The binder, an antibody Fv, covered a mostly helical surface of competence protein ComFB from Tissierellia, where exposed valine, leucine and isoleucine side chains lay among charged residues.

Target sequence: MELHNFMEKEVLNTIDRLLKDRPDICHCEKCRMDIAAIALNNLKPKYVVTEKGEAYIKVSELEVQFEVDILKEVIKAIEKVSKEPHHE

Starting design: VH: EVQLVQSGAEVKKPGESLKISCKGSGYSLTVNLIGWVRQMPGKGLEWMGIISLYYSYTRYSPSFQGQVTISADKSITTAYLQWSSLKASDTAMYYCARIEVGENGSLVVLWGQGTLVTVSS VL: DIVMTQTPLSSPVTLGQPASISCRSSQSLENSDGYTELSWLQQRPGQPPRLLIYENSIRFSGVPDRFSGSGAGTDFTLKISRVEAEDVGVYYCMQLLHIPLTFGGGTKVEIK

Here is the predicted structure of the unmutated complex.
Amino acid sequence: MELHNFMEKEVLNTIDRLLKDRPDICHCEKCRMDIAAIALNNLKPKYVVTEKGEAYIKVSELEVQFEVDILKEVIKAIEKVSKEPHHE
Amino acid sequence: EVQLVQSGAEVKKPGESLKISCKGSGYSLTVNLIGWVRQMPGKGLEWMGIISLYYSYTRYSPSFQGQVTISADKSITTAYLQWSSLKASDTAMYYCARIEVGENGSLVVLWGQGTLVTVSS
Amino acid sequence: DIVMTQTPLSSPVTLGQPASISCRSSQSLENSDGYTELSWLQQRPGQPPRLLIYENSIRFSGVPDRFSGSGAGTDFTLKISRVEAEDVGVYYCMQLLHIPLTFGGGTKVEIK
């Protein structure tokens, strides 16, 4: 049984989904983590409890606002990092 | 470029069922939220409800809760609006609308061409 | 529900003259980030609505610069600096801050 911020996984999944069709933007791990950090610092955490590696959250508890908020912050973070990338 | 293509006009009688569709084409890098909007003849726009294609949840405006069913088929990027029993007062133009997140994180709404539903005895 | 109130209901305008459309919301449309979730739509006769302005003041792609949005809080204005024949139609404000999304009642712009 583990406590996780649900937003961490959702933000990373969203970054990977949005960058898949953007080969013009750096996909390196440093840029990916920079994007994630910027986005997560502008989102309210959503702590959930995992059981045997599975998150315990009902899909019906997701609101339109969650989906919108994650996308808005990830898009803004991608734009910010893409203008000033810090490769390793 | 993102396009929303709706199914064709329908002429129905009261009591009949109906399911109309809204198919997205092109790429959307953002939110997969599809809404339905009613416009009664000579009237303004009314938001009916919304469905997430990505998370598969639905939210209705209170006046439409229990009056229609909104559903989707994610595999073909298609949303549906359905009546189990049409009334003459359902005669209207029905638009689907895609909610997108713009380049600065702002919400924008993109519109389908509309589906005219006529219900008469 | 957030109530959106538009004025005027009808705006007959001489070609080449300005038009001004007002929209008032029952509560502030500013989100927690300080952005205003207000859009303006144009519906030409027989056509679906189209987006003109989002975030209160940002023109959507392909929208002429004669269209401008302004305002804050609960009071918003759409201006058309010089009305052209193609601008005939109904204009709606729309809030995107809270579900259910809501529209103003519309303002008909027509040439007199």

All structures and effects on binding were computed, and none was tested experimentally. Numbering runs sequentially along each chain, not by an antibody scheme. Binder residues are marked heavy or light, and unmarked residues belong to the target.

In the starting model, CDR-H2 lay against L62, V64 and E67, CDR-H1 and CDR-H3 covered V68, L71 and I75, and CDR-L1 faced K72 and K76. Each variant was built on and compared with the baseline, the best design up to that point.

The heavy V31S/Y55R variant was predicted to bind about as strongly as the starting design. Heavy V31 had rested against V68 and L71, whereas the serine only grazed L71. Heavy Y55 had hydrogen-bonded to E10 and packed against L62 and E67, and the arginine exchanged these contacts for a salt bridge to E10. The new charge pair may have offset the lost packing, but the edits were not separated. Neither was kept.

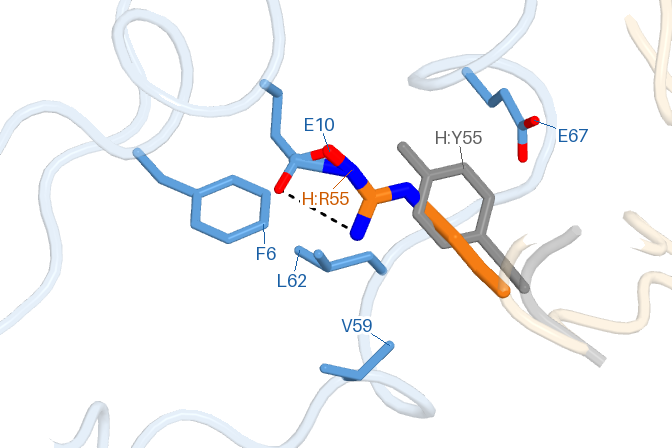
Heavy Y55R, with the old side chain in gray, the new one in orange, and target residues F6, E10, V59, L62 and E67 in blue. These views use one predicted model apiece and draw its polar contacts as dashes; the discussion ignores those that don't recur across predictions.

The light E37Q variant was expected to bind less avidly than the baseline. Light E37, in CDR-L1, had formed a salt bridge with K72. Glutamine has nearly the same shape but no charge, so loss of that pairing was the likely cause, although the model was too uncertain to establish the glutamine's contacts. The glutamate stayed.

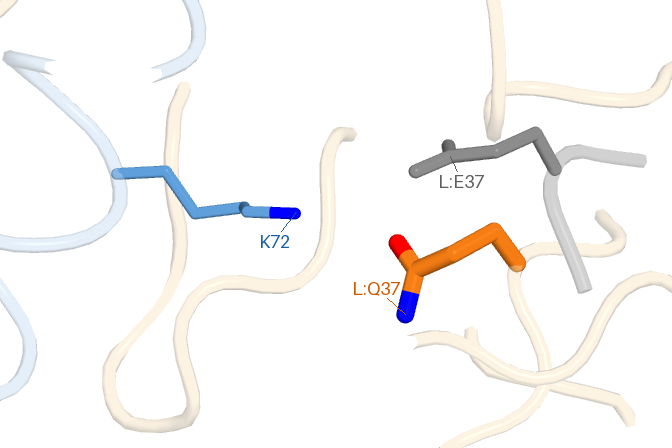
Light E37Q beside target K72.

With heavy Y57I, predicted affinity rose relative to the baseline. This CDR-H2 tyrosine had packed against L62 and V64 and hydrogen-bonded to E67 and the backbone of E63. Isoleucine gave up both bonds but nestled against V59, L62, E63 and V64. A compact, branched hydrocarbon apparently suited this largely nonpolar patch better than a ring with a polar tip. The edit was carried forward.

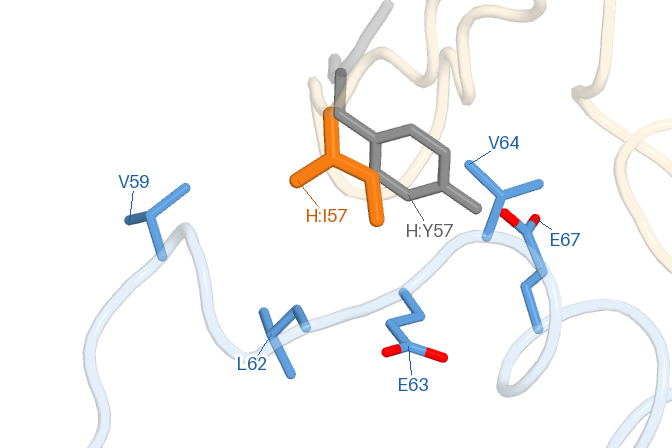
Heavy Y57I with target V59, L62, E63, V64 and E67.

Given heavy T30S/L33F, the variant was expected to surpass the baseline in binding. Both positions lay in CDR-H1. Heavy T30 had leaned on I75, while the serine only brushed R17 and L18. Heavy L33 had packed against E67 in the baseline, and the phenylalanine extended across V64, E67, V68 and L71. Fuller burial of this hydrophobic face was a plausible explanation, though neither edit was tested alone. Both entered the baseline.

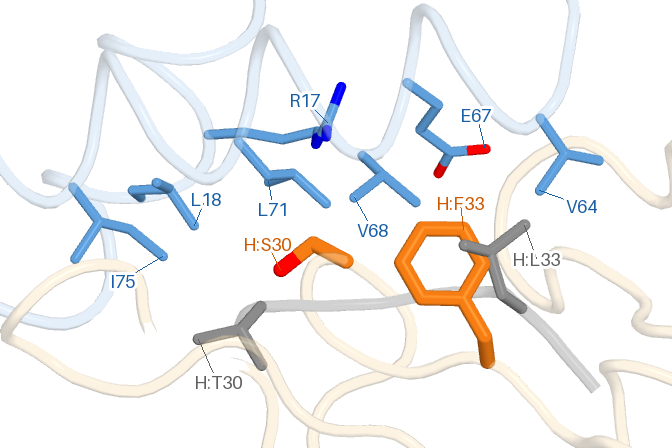
Heavy T30S/L33F with target R17, L18, V64, E67, V68, L71 and I75.

One would have expected the light I99L variant, from its model, to bind about as tightly as the baseline. At this CDR-L3 position, both isomers packed against V64 and Q65 and made a backbone hydrogen bond to Q65. The exact branching of the side chain seemed unimportant, and the isoleucine was retained.

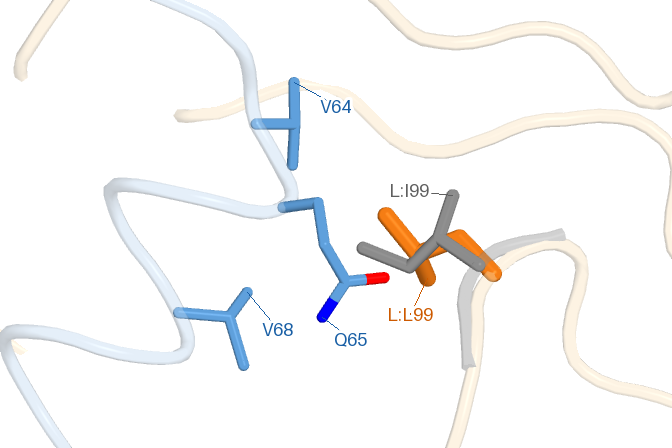
Light I99L with target V64, Q65 and V68.

After heavy E103A/light H98Q, the binder was predicted to bind much as before. Alanine removed the close approach of like charges between heavy E103, in CDR-H3, and E79, while still touching E79. Histidine and glutamine at light position 98 both made only slight contact with Q65. Heavy S28 gained a hydrogen bond to D21, yet these changes brought no net benefit, and the pair was set aside.

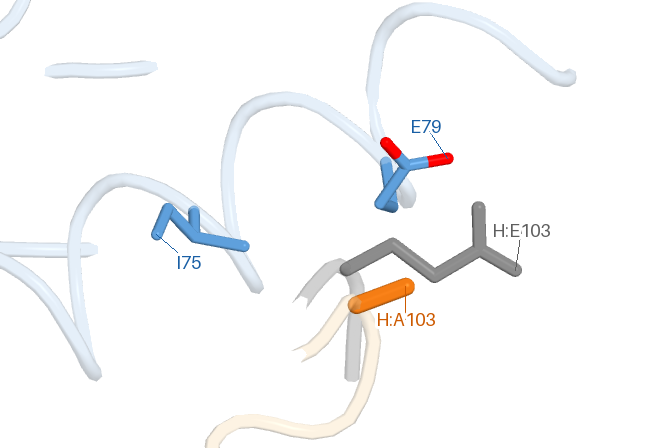
Heavy E103A with target I75 and E79.

The light L101Y variant was predicted to bind more strongly than the baseline. This CDR-L3 leucine had made no lasting contact with the target, and the tyrosine only just reached V68. Elsewhere, light L97 gained a backbone hydrogen bond to Q65, and heavy E103 lost its close contact with E79. The larger ring may have acted indirectly by adjusting neighboring loops, but the contacts did not clearly explain the gain. The edit was carried forward.

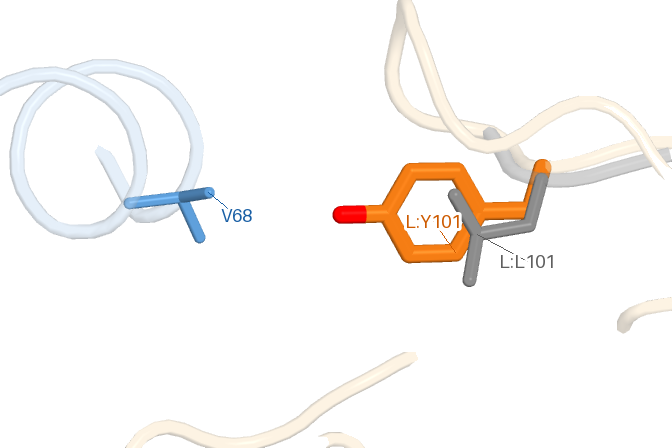
Light L101Y with target V68.

The heavy G102T variant was expected to bind much as the baseline did. Glycine and threonine both skimmed I75, and light Y35 gained contact with K76. This CDR-H3 position evidently had room for a side chain but offered it little to bury. The glycine was kept.

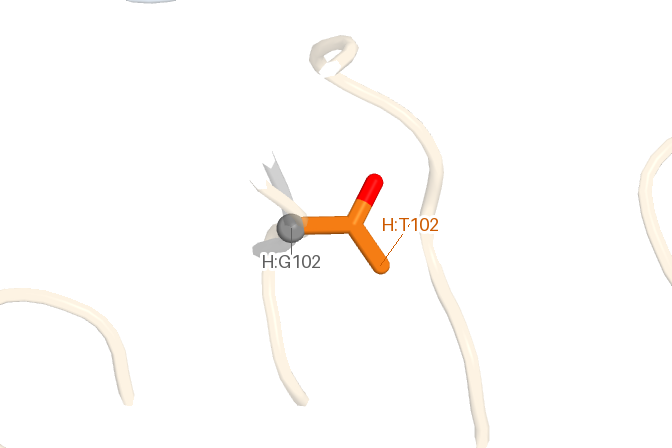
Heavy G102T, with no target residue near enough to be drawn.

With heavy V31N, computed affinity was neither clearly raised nor lowered. In this baseline, heavy V31 made only glancing contact with L18, L71 and I75. Asparagine made no persistent contact, while nearby heavy L29 settled against R17, L18 and L71, perhaps making up for the small loss. The edit was not adopted.

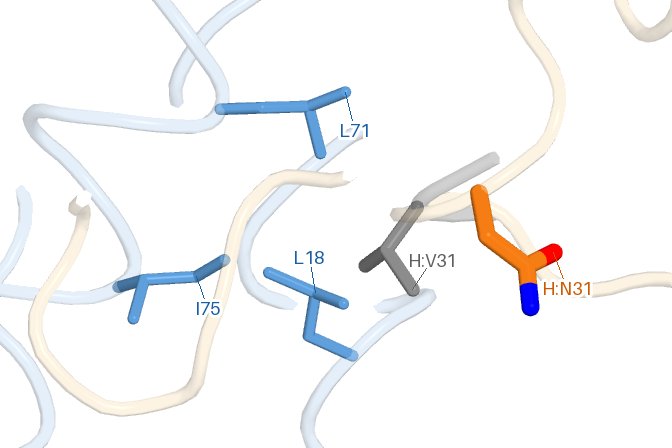
Heavy V31N with target L18, L71 and I75.

Given heavy G102T/E103A, the variant was expected to roughly equal the baseline in binding. Before and after, heavy position 102 grazed I75, and heavy position 103 grazed I75 and E79. Together with the earlier variants at these sites, this suggested that this stretch of CDR-H3 was peripheral. The baseline was unchanged.

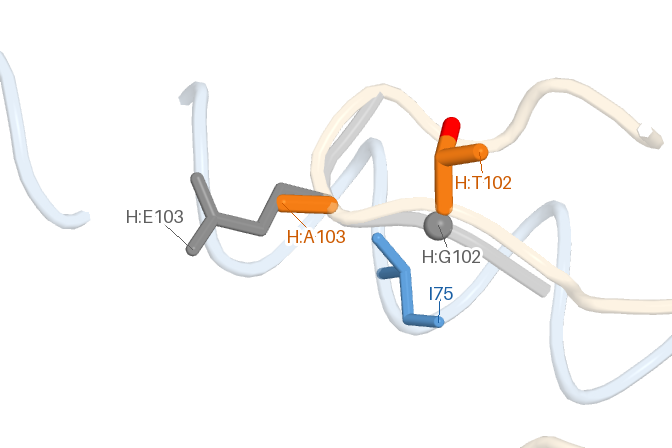
Heavy G102T/E103A with target I75.

The model of light T36N led one to expect binding about as tight as the baseline's. Neither threonine nor asparagine at this CDR-L1 position engaged the target steadily. Light S32 gained a hydrogen bond to E73 and light D33 packed against K76, while light L97 lost its backbone bond to Q65. These shifts either balanced or mattered little, and the edit was dropped.

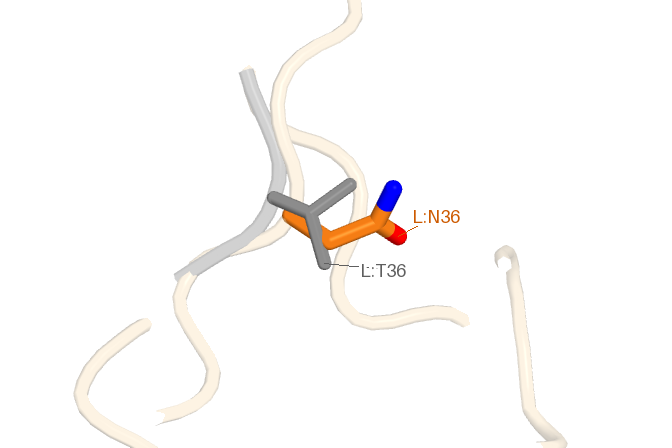
Light T36N, with no target residue close enough to show.

After heavy V109P, predicted binding remained about as before. Neither residue held a contact with the target. Proline restricts the backbone, but this part of CDR-H3 appeared to accept it without disturbing the interface. The valine stayed.

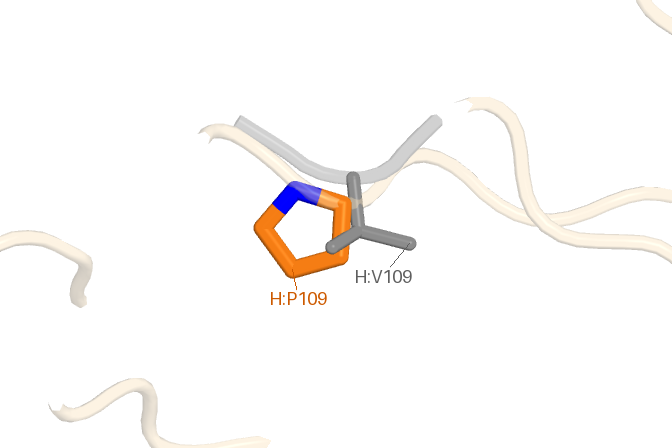
Heavy V109P, with no target residue within drawing range.

The heavy L107E/light I99L variant was predicted to bind less strongly than the baseline. Heavy L107, in CDR-H3, had packed against V68 and K72, whereas the glutamate found no stable partner, despite the positive charge of K72. Heavy V101 also shifted from I75 to V68. Light L99 preserved the isoleucine's contacts with V64 and Q65 and had been neutral alone on an earlier baseline. The heavy edit was therefore the likelier cause, presumably because a carboxylate is costly to bury and replaces nonpolar packing poorly. Both edits were discarded.

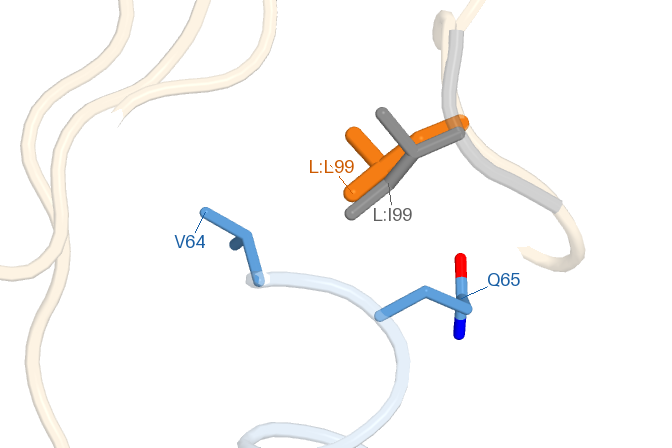
Light I99L with target V64 and Q65.

The heavy L29I variant was expected to bind about as avidly as the baseline. Neither isomer at this CDR-H1 position touched the target consistently, so the altered branching had little to act on. Heavy S30 gained a backbone hydrogen bond to R17 without evident benefit, and the leucine was retained.

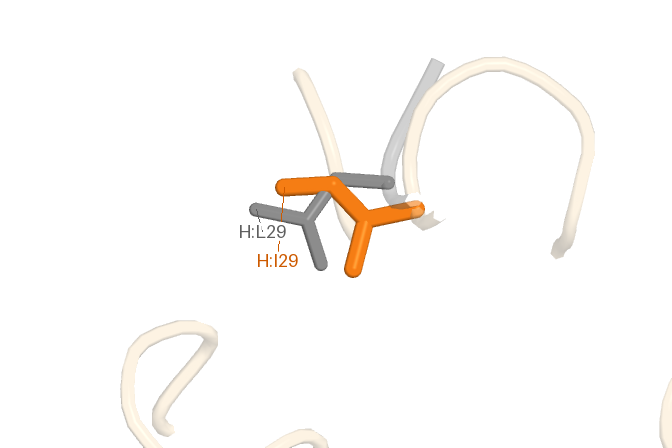
Heavy L29I, with no target residue near enough to appear.

With heavy S52T/T58S, predicted affinity fell relative to the baseline. Heavy S52, in CDR-H2, had hydrogen-bonded to E67, while the threonine pressed against V64 and E67 without that bond. Heavy position 58 stayed in marginal contact with V64. Heavy I57 lost its packing against E63 and V64, and light L97 its bond to Q65. The added methyl group at heavy position 52 may have crowded a snug polar site, although the two edits were not tested apart. Neither was kept.

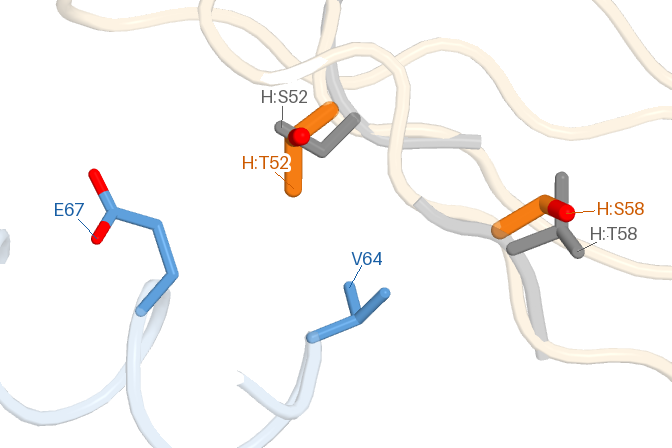
Heavy S52T/T58S with target V64 and E67.

After heavy Y54K, the binder was predicted to bind more loosely. This CDR-H2 tyrosine had lain against R17, as aromatic rings often do with arginine. Lysine instead put a positive charge beside R17, probably turning a favorable contact into repulsion. Heavy Y55 also lost a hydrogen bond to R17, heavy F33 its contact with L71, and light L97 its bond to Q65. The tyrosine stayed.

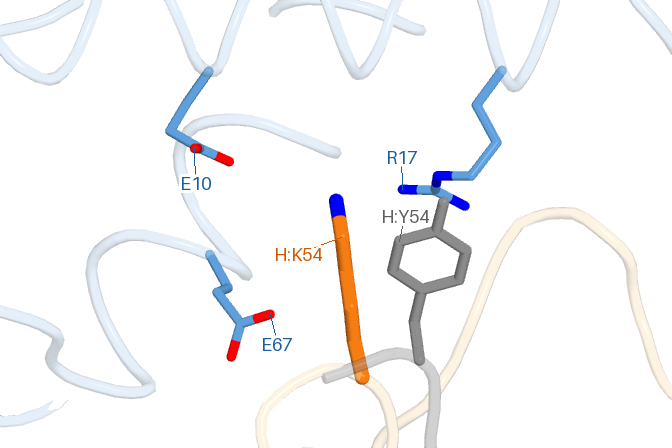
Heavy Y54K with target E10, R17 and E67.

The best design overall combined heavy T30S/L33F/Y57I with light L101Y. It was predicted to bind far better than the starting design, and its interface was modeled with moderate confidence.

Final design: VH: EVQLVQSGAEVKKPGESLKISCKGSGYSLSVNFIGWVRQMPGKGLEWMGIISLYYSITRYSPSFQGQVTISADKSITTAYLQWSSLKASDTAMYYCARIEVGENGSLVVLWGQGTLVTVSS VL: DIVMTQTPLSSPVTLGQPASISCRSSQSLENSDGYTELSWLQQRPGQPPRLLIYENSIRFSGVPDRFSGSGAGTDFTLKISRVEAEDVGVYYCMQLLHIPYTFGGGTKVEIK

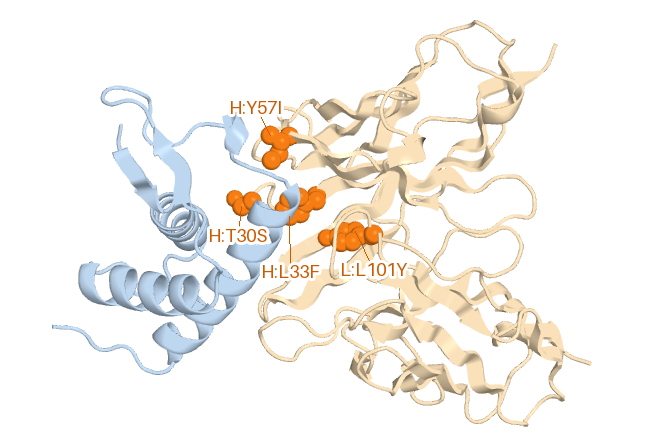
The final complex, with the target in pale blue, the binder in pale orange, and side chains that differ from the start as orange spheres.

Overall, the predictions favored broad nonpolar coverage of the target from L62 to I75. This came from a branched aliphatic residue at heavy position 57 and an aromatic ring at heavy position 33, introduced together with heavy S30, alongside heavy I50, heavy V101, heavy L107 and either isoleucine or leucine at light position 99. Tyrosine was preferred to leucine at light position 101 despite little direct contact.

Around that core, the models favored matched partners for the target's charged residues: an acid at light position 37 for K72, a small hydrogen-bonding side chain at heavy position 52 for E67, and an aromatic ring at heavy position 54 for R17. Heavy Y55 and light D33 also paired with E10 and K76, respectively. The predictions argued against neutralizing light E37 or placing a positive charge beside R17 and, on evidence from paired edits, against an acid at heavy position 107 or extra bulk at heavy position 52. Edits at the weakly engaged heavy positions 29, 31, 102, 103 and 109 and light positions 36 and 98 made little predicted difference.